Biochemist: Which surface of the target does the binder cover?

Structural biologist: The target is a DUF503 domain-containing protein from Eubacteriales, and our nanobody covers part of a helix and a neighbouring strand, where acidic and hydrophobic side chains mingle. All structures and outcomes here are computed from modelled interfaces, not measured.

Biochemist: I number each chain sequentially, without an antibody scheme.

Target: MTTLSARLTFYIPYSVSLKDKRQVCRSLVEKTRNRFNVSIAEVDTQDAHKTLTLGIAVVSGDTAHAQRSLNQIIRFMEEHAEAELIDIEEGA

Starting nanobody: EVQLVESGGGLVQAGGSLRLSCAASGSISGIRSAGWYRQAPGKQRVVVASITRSGITYYSNSVKGRFTISRDNAKNTVYLQMNSLKPEDTAVYYCWLRFGLADIYWGQGTQVTVSS

In silico complex, binder last:
């Protein structure tokens, strides 16, 4: 059994309020949960209206499958966020 | 197999400049996105600069106006030009890049030391 995680930082250049960020966050989290079996939450920068920091985690029977799943989720989130992915930190 | 080689670090006096390079070897064409972060001893990593998938450049507030990220796609290389260096910029600087289906690779780190 393998658990892999990543911390993703998104930049929202047009955002001028925490309301703007929360809308981006809610949309992306919903889309991602609808497509993947993933644990996902905002884990940092809660007070920054232009920066959204999300943690994701996956579990699988083996490391190769877990890594492929994590990569697919990151690609999906980058492609479907109304934001720019500026940093990726893998936890494992 | 891709390996990232970082270079250009070292010791410099405050107000000086350094140019960091991060070159991919064994390359697949087309850097999707890239960035630099830094980590000082005992501190959390800090995002420095990124070139996003859409081509937007991002700079942290502490380096904006002093640092410039760029890339040379023909050489599969990403650069960080660091001007007006301050002692607080002292850290190990790491590059990362993504290519292919979002695979990410990390450099080994290069030390930058800024003396006053």
């Amino acid at each position: 059994m393998t658990t892999l995680s990543a911390r993703l930082t998104f930049y929202i250049p047009y955002s001028v309020s925490l309301k703007d960020k929360r809308q981006v966050c809610r949309s992306l989290v919903e889309k991602t949960r609808n497509r993947f079996n993933v644990s996902i939450a905002e884990v940092d920068t809660q007070d920054a209206h232009k920066t959204l920091t999300l943690g994701i985690a996956v579990v699988s029977g083996d490391t190769a499958h877990a890594q492929r799943s994590l990569n697919q989720i990151i690609r999906f989130m980058e492609e479907h966020a109304e934001a720019e992915l500026i940093d990726i930190e893998e936890g494992a | 197999e891709v390996q990232l080689v970082e270079s250009g670090g070292g010791l410099v006096q405050a107000g000086g400049s350094l140019r960091l390079s991060c070159a991919a070897s064994g390359s697949i064409s087309g850097i999707r996105s890239a960035g630099w972060y830094r980590q000082a001893p005992g501190k959390q990593r800090v995002v420095v600069a990124s070139i996003t998938r859409s081509g937007i450049t991002y700079y942290s507030n502490s380096v904006k106006g002093r640092f410039t990220i760029s890339r040379d796609n023909a050489k599969n290389t990403v650069y960080l030009q660091m001007n007006s260096l301050k002692p607080e910029d002292t850290a190990v600087y790491y590059c990362w890049l993504r290519f292919g289906l979002a695979d990410i690779y990390w450099g080994q780190g290069t030390q930058v030391t800024v003396s006053s």

Each candidate is compared with the template, the best design so far. What do the binder mutations Ile56→Arg in CDR2 and Leu101→Thr in CDR3 do?

Structural biologist: Together they are expected to hurt. Ile56 rests against the target's Glu84, which arginine only grazes despite its opposite charge. Position 101 loses a faint touch on target Arg75, and the binder's Arg98 leaves target Ile88.

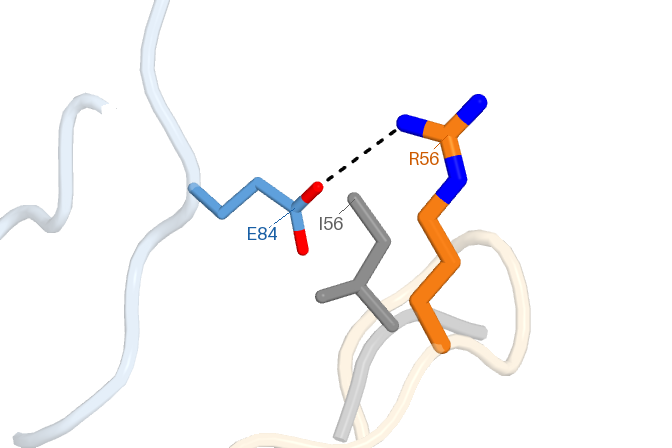
Ile56→Arg beside Glu84, with the old side chain gray, the new one orange and target residues blue. In every panel, a dashed line is a polar contact in that particular model; the text follows the consensus of the predictions, so the two can differ.

Biochemist: And Arg32→Asn in CDR1 with Trp96→Ile in CDR3?

Structural biologist: That is expected to hurt badly, and no reliable binding mode emerges. Arg32 forms salt bridges with the target's Glu78 and Glu79, whereas Trp96 only brushes its strand. Losing the charge may matter, but neither mutation is isolated.

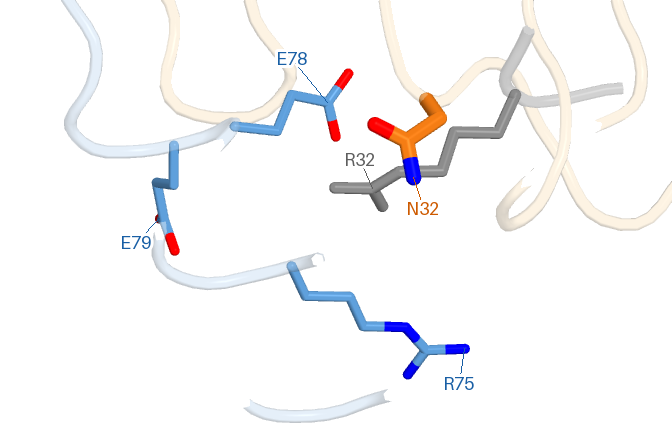
Arg32→Asn near target Arg75, Glu78 and Glu79.

Biochemist: What about Ile56→Tyr?

Structural biologist: It is expected to help greatly. Tyrosine keeps the contact with target Glu84 and also reaches Tyr11 and Pro13, whose rings probably suit a broad aromatic partner. This candidate becomes the template.

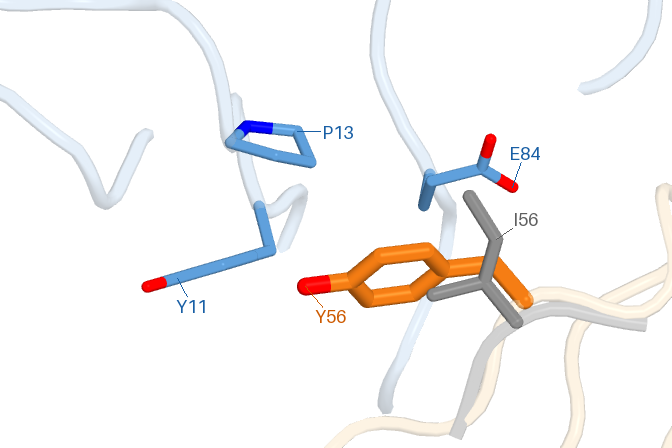
Ile56→Tyr with target Tyr11, Pro13 and Glu84.

Biochemist: How does Ile104→Asn in CDR3 fare?

Structural biologist: We expect it to hurt severely, with the nanobody's placement becoming uncertain. Ile104 lies against the target's Ile88, and a polar amide is presumably a poor substitute in that hydrophobic pairing.

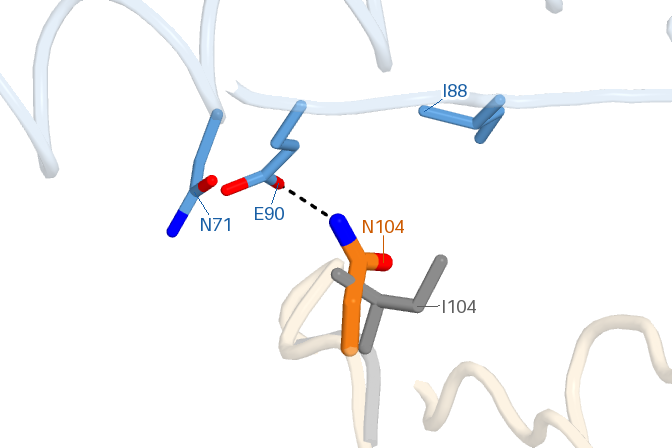
Ile104→Asn near target Asn71, Ile88 and Glu90.

Biochemist: And Arg98→Lys, also in CDR3?

Structural biologist: It is expected to hurt a great deal. Lysine keeps the salt bridge to target Glu78 but loses Ile88. The nanobody shifts, and its Arg32 loses both salt bridges, so charge alone seems insufficient at 98.

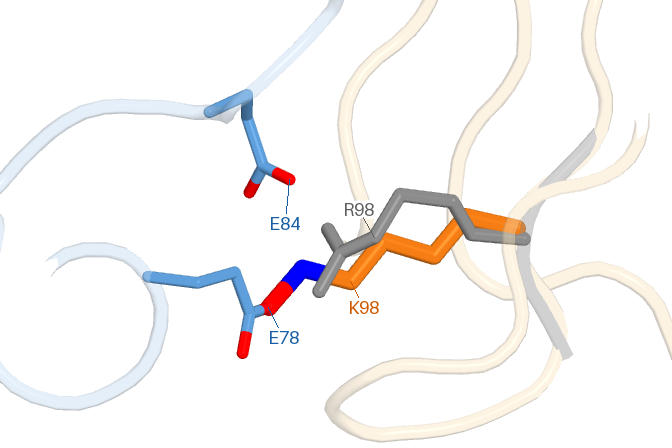
Arg98→Lys with target Glu78 and Glu84, the old binder superimposed on the new pose.

Biochemist: What happens with Tyr58→Asp in CDR2?

Structural biologist: Expect it to hurt sharply; no convincing complex forms. Tyr58 covers the target's Tyr11 and Ile86, and a short, charged aspartate probably cannot replace that ring.

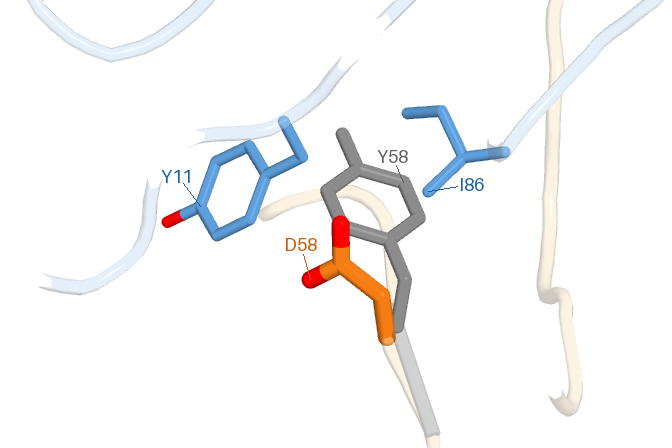
Tyr58→Asp overlaid on the earlier pose, near target Tyr11 and Ile86.

Biochemist: And Arg98→Gln?

Structural biologist: This is expected to hurt heavily, leaving the docking unresolved. Neutral glutamine cannot make arginine's salt bridge to target Glu78, and likely offers little hydrophobic contact with Ile88 in return.

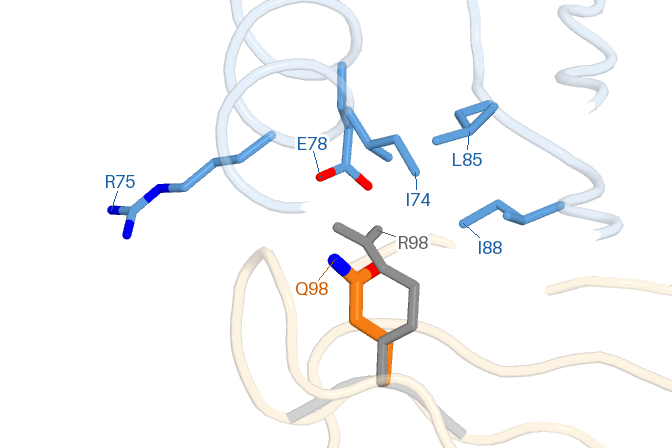
Arg98→Gln overlaid on the earlier pose, near target Ile74, Glu78 and Ile88.

Biochemist: Suppose we combine Arg53→Tyr and Tyr58→Lys in CDR2?

Structural biologist: The pair is expected to hurt badly, with no dependable arrangement. In the template, Arg53 lies against target Glu78 and Glu79, and Tyr58 against Tyr11 and Ile86. Disturbing either patch could be responsible.

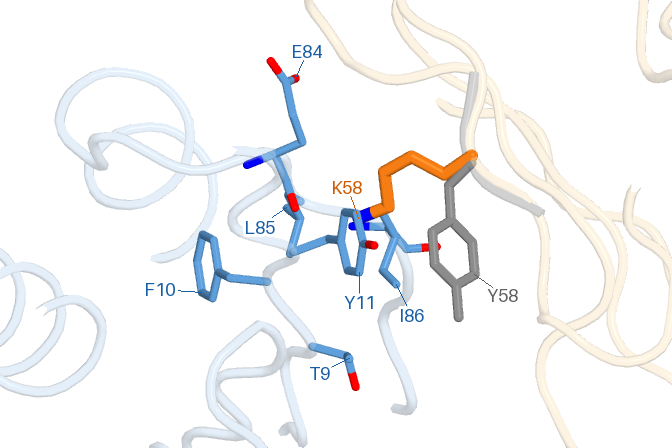
Tyr58→Lys overlaid on the earlier pose, near target Tyr11, Glu84 and Ile86.

Biochemist: What of Arg32→Pro with Tyr58→Arg?

Structural biologist: They are expected to hurt greatly, and the binding mode is unclear. Proline removes the charge that pairs with target Glu78 and Glu79 and may constrain CDR1, while arginine replaces the ring on Tyr11 and Ile86.

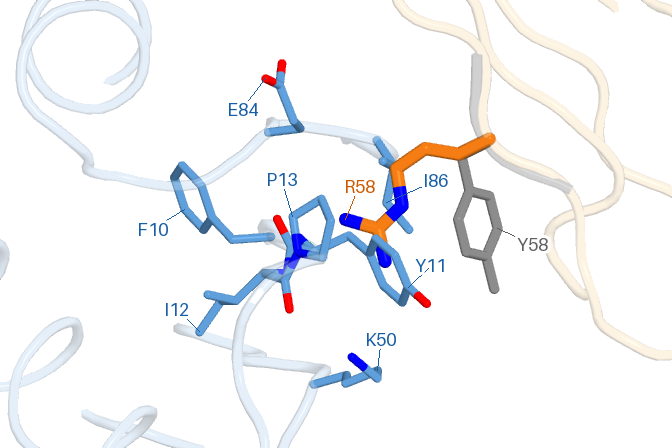
Tyr58→Arg overlaid on the earlier pose, near target Tyr11, Pro13 and Ile86.

Biochemist: And Tyr56→Lys with Tyr58→Leu?

Structural biologist: We expect that to hurt severely, without a trustworthy model of the complex. Both rings touching the target's Tyr11 disappear at once, which plausibly undermines this side of the interface.

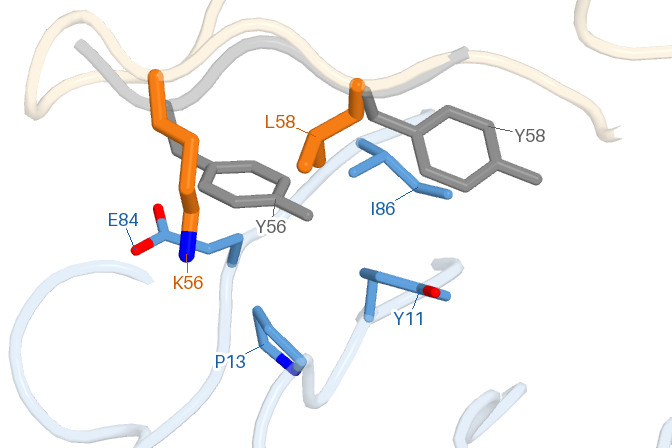
Tyr56→Lys and Tyr58→Leu overlaid on the earlier pose, near target Tyr11, Pro13, Glu84 and Ile86.

Biochemist: What does Ser54→Thr in CDR2 do?

Structural biologist: It is expected to make little difference. Threonine preserves the hydroxyl that hydrogen-bonds to target Glu84, and its extra packing there brings no evident gain. The template keeps serine.

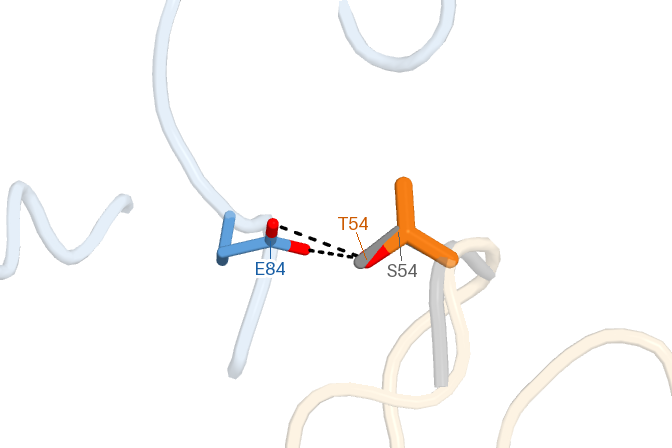
Ser54→Thr beside target Glu84.

Biochemist: And Arg53→Lys?

Structural biologist: The prediction is essentially unchanged. Lysine still rests on target Glu78 but gives up Glu79, suggesting that second contact is dispensable. Arginine stays.

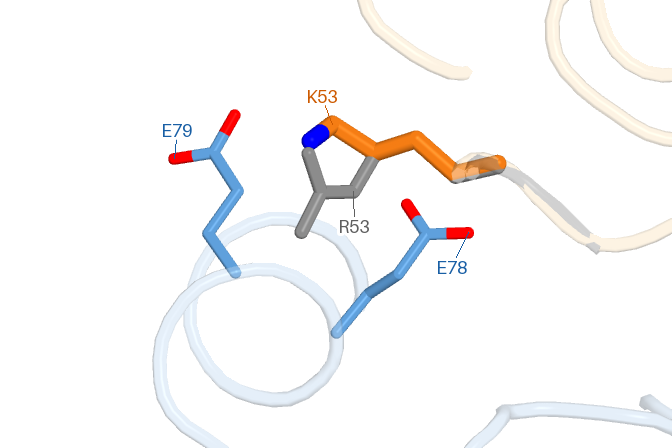
Arg53→Lys near target Glu78 and Glu79.

Biochemist: How about Ser33→Arg in CDR1 with Tyr56→Asp?

Structural biologist: That is expected to hurt a lot, and the nanobody finds no clear position. Ser33 only skims target Glu78, and arginine may be too bulky there. Aspartate removes the ring on Tyr11 and Pro13 and could repel Glu84.

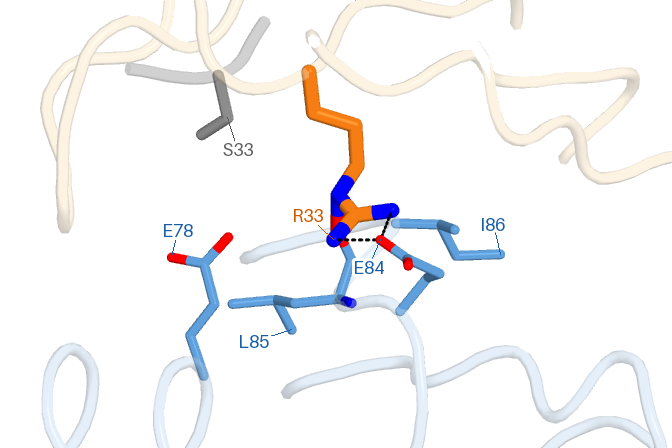
Ser33→Arg near target Glu78, Glu84, Leu85 and Ile86.

Biochemist: And Ser54→Asp with Tyr58→Phe?

Structural biologist: They are expected to hurt badly, leaving no credible docking. Aspartate replaces a hydrogen-bond donor to target Glu84 with a like charge, a plausible cause. Phenylalanine keeps the ring but lacks the hydroxyl; its separate effect is unknown.

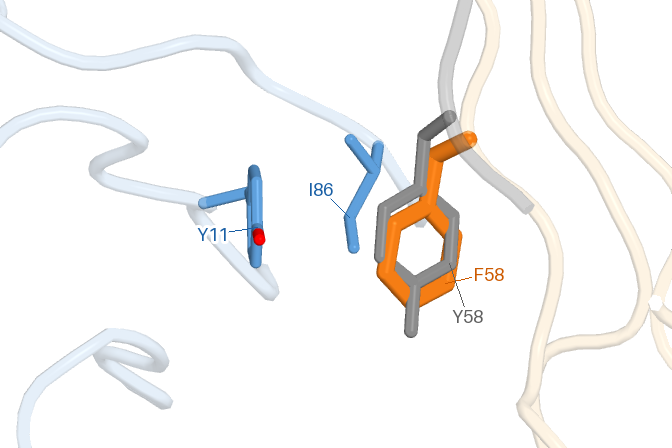
Tyr58→Phe near target Tyr11 and Ile86.

Biochemist: What about Ser50→Asn in CDR2?

Structural biologist: It is expected to hurt substantially. Both side chains touch target Ile86 and hydrogen-bond to its backbone, so the contacts do not explain the loss.

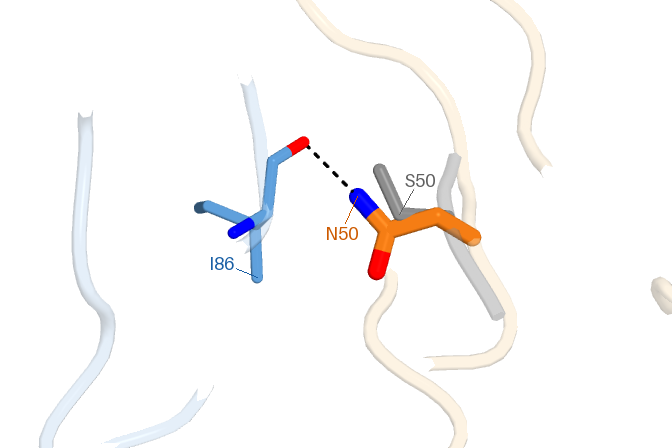
Ser50→Asn beside target Ile86.

Biochemist: And Ser33→Asn with Arg98→Phe?

Structural biologist: The combination is expected to help. Asn33 hydrogen-bonds to the backbone of target Leu85. Phe98 gives up the Glu78 salt bridge but nestles against Ile74, Arg75, Leu85 and Ile88, a largely hydrophobic site between helix and strand. The binder's Arg53 now pairs with Glu78, and its Trp96 settles on Asp87 and Ile88. Credit cannot be divided between the mutations, and both enter the template.

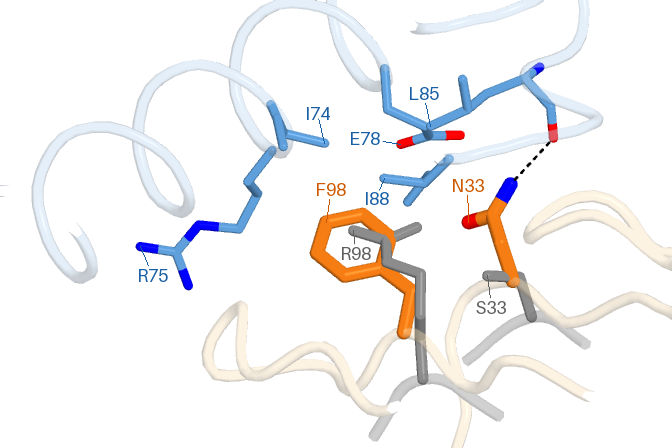
Arg98→Phe and Ser33→Asn with target Ile74, Arg75, Glu78, Leu85 and Ile88.

Biochemist: What follows from Asn33→Ile?

Structural biologist: We expect it to hurt greatly. Isoleucine touches target Leu85, but its side chain cannot hydrogen-bond to that backbone. In the binder's framework, Arg45 loses its salt bridges to target Asp87 and Glu89, and Tyr37's new hydrogen bond to Asp87 apparently fails to compensate.

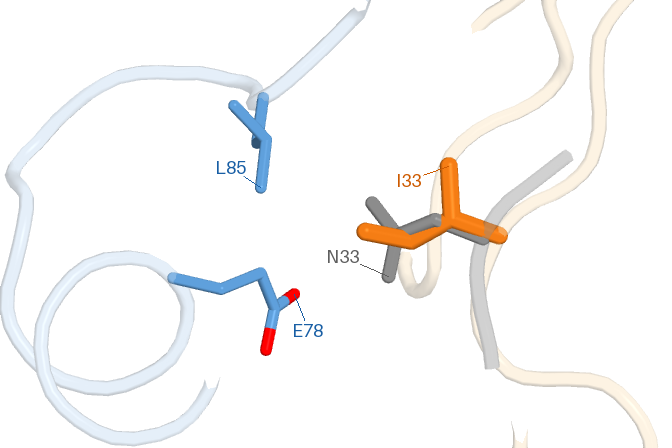
Asn33→Ile near target Glu78 and Leu85.

Biochemist: And Tyr58→Ile?

Structural biologist: That is expected to hurt markedly. Isoleucine still touches target Tyr11 and Ile86, so the contacts alone give no reason; perhaps a flat ring fits better.

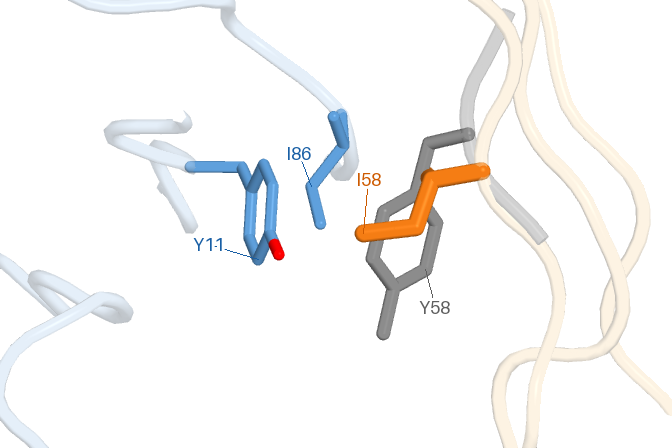
Tyr58→Ile with target Tyr11 and Ile86.

Biochemist: Which design comes out best overall?

Structural biologist: The one carrying Ser33→Asn, Ile56→Tyr and Arg98→Phe. It is predicted to bind far better than the starting nanobody, with a confidently modelled interface.

Final nanobody: EVQLVESGGGLVQAGGSLRLSCAASGSISGIRNAGWYRQAPGKQRVVVASITRSGYTYYSNSVKGRFTISRDNAKNTVYLQMNSLKPEDTAVYYCWLFFGLADIYWGQGTQVTVSS

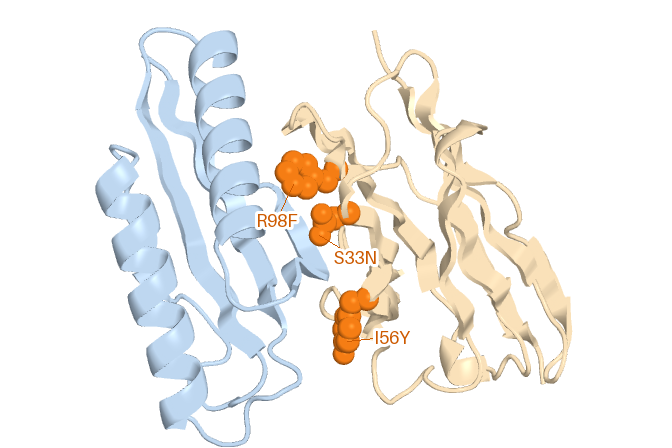
The whole final complex, with the target pale blue, the binder pale orange and side chains that differ from the start as orange spheres.

Biochemist: So what does this target want from a binder?

Structural biologist: The predictions favor tyrosines at binder positions 56 and 58, covering the target's Tyr11, Pro13 and Ile86, and hydrophobic Phe98 and Ile104 against its Ile74 and Ile88. Phe98 is supported only alongside Asn33. That asparagine and Ser50 hydrogen-bond to the target strand's backbone, while serine or threonine at 54 serves target Glu84.

Positive charges meet the acidic patches: binder Arg32 at Glu78 and Glu79, arginine or lysine at 53 beside Glu78, and Arg45 at Asp87 and Glu89, though Arg45 itself is never varied.

The predictions argue against lysine or glutamine at 98, asparagine at 50 or 104, isoleucine at 33, and aspartate or isoleucine at 58. Charges at 56, aspartate at 54 and removing Arg32 also look unfavorable, although that evidence comes only from paired mutations.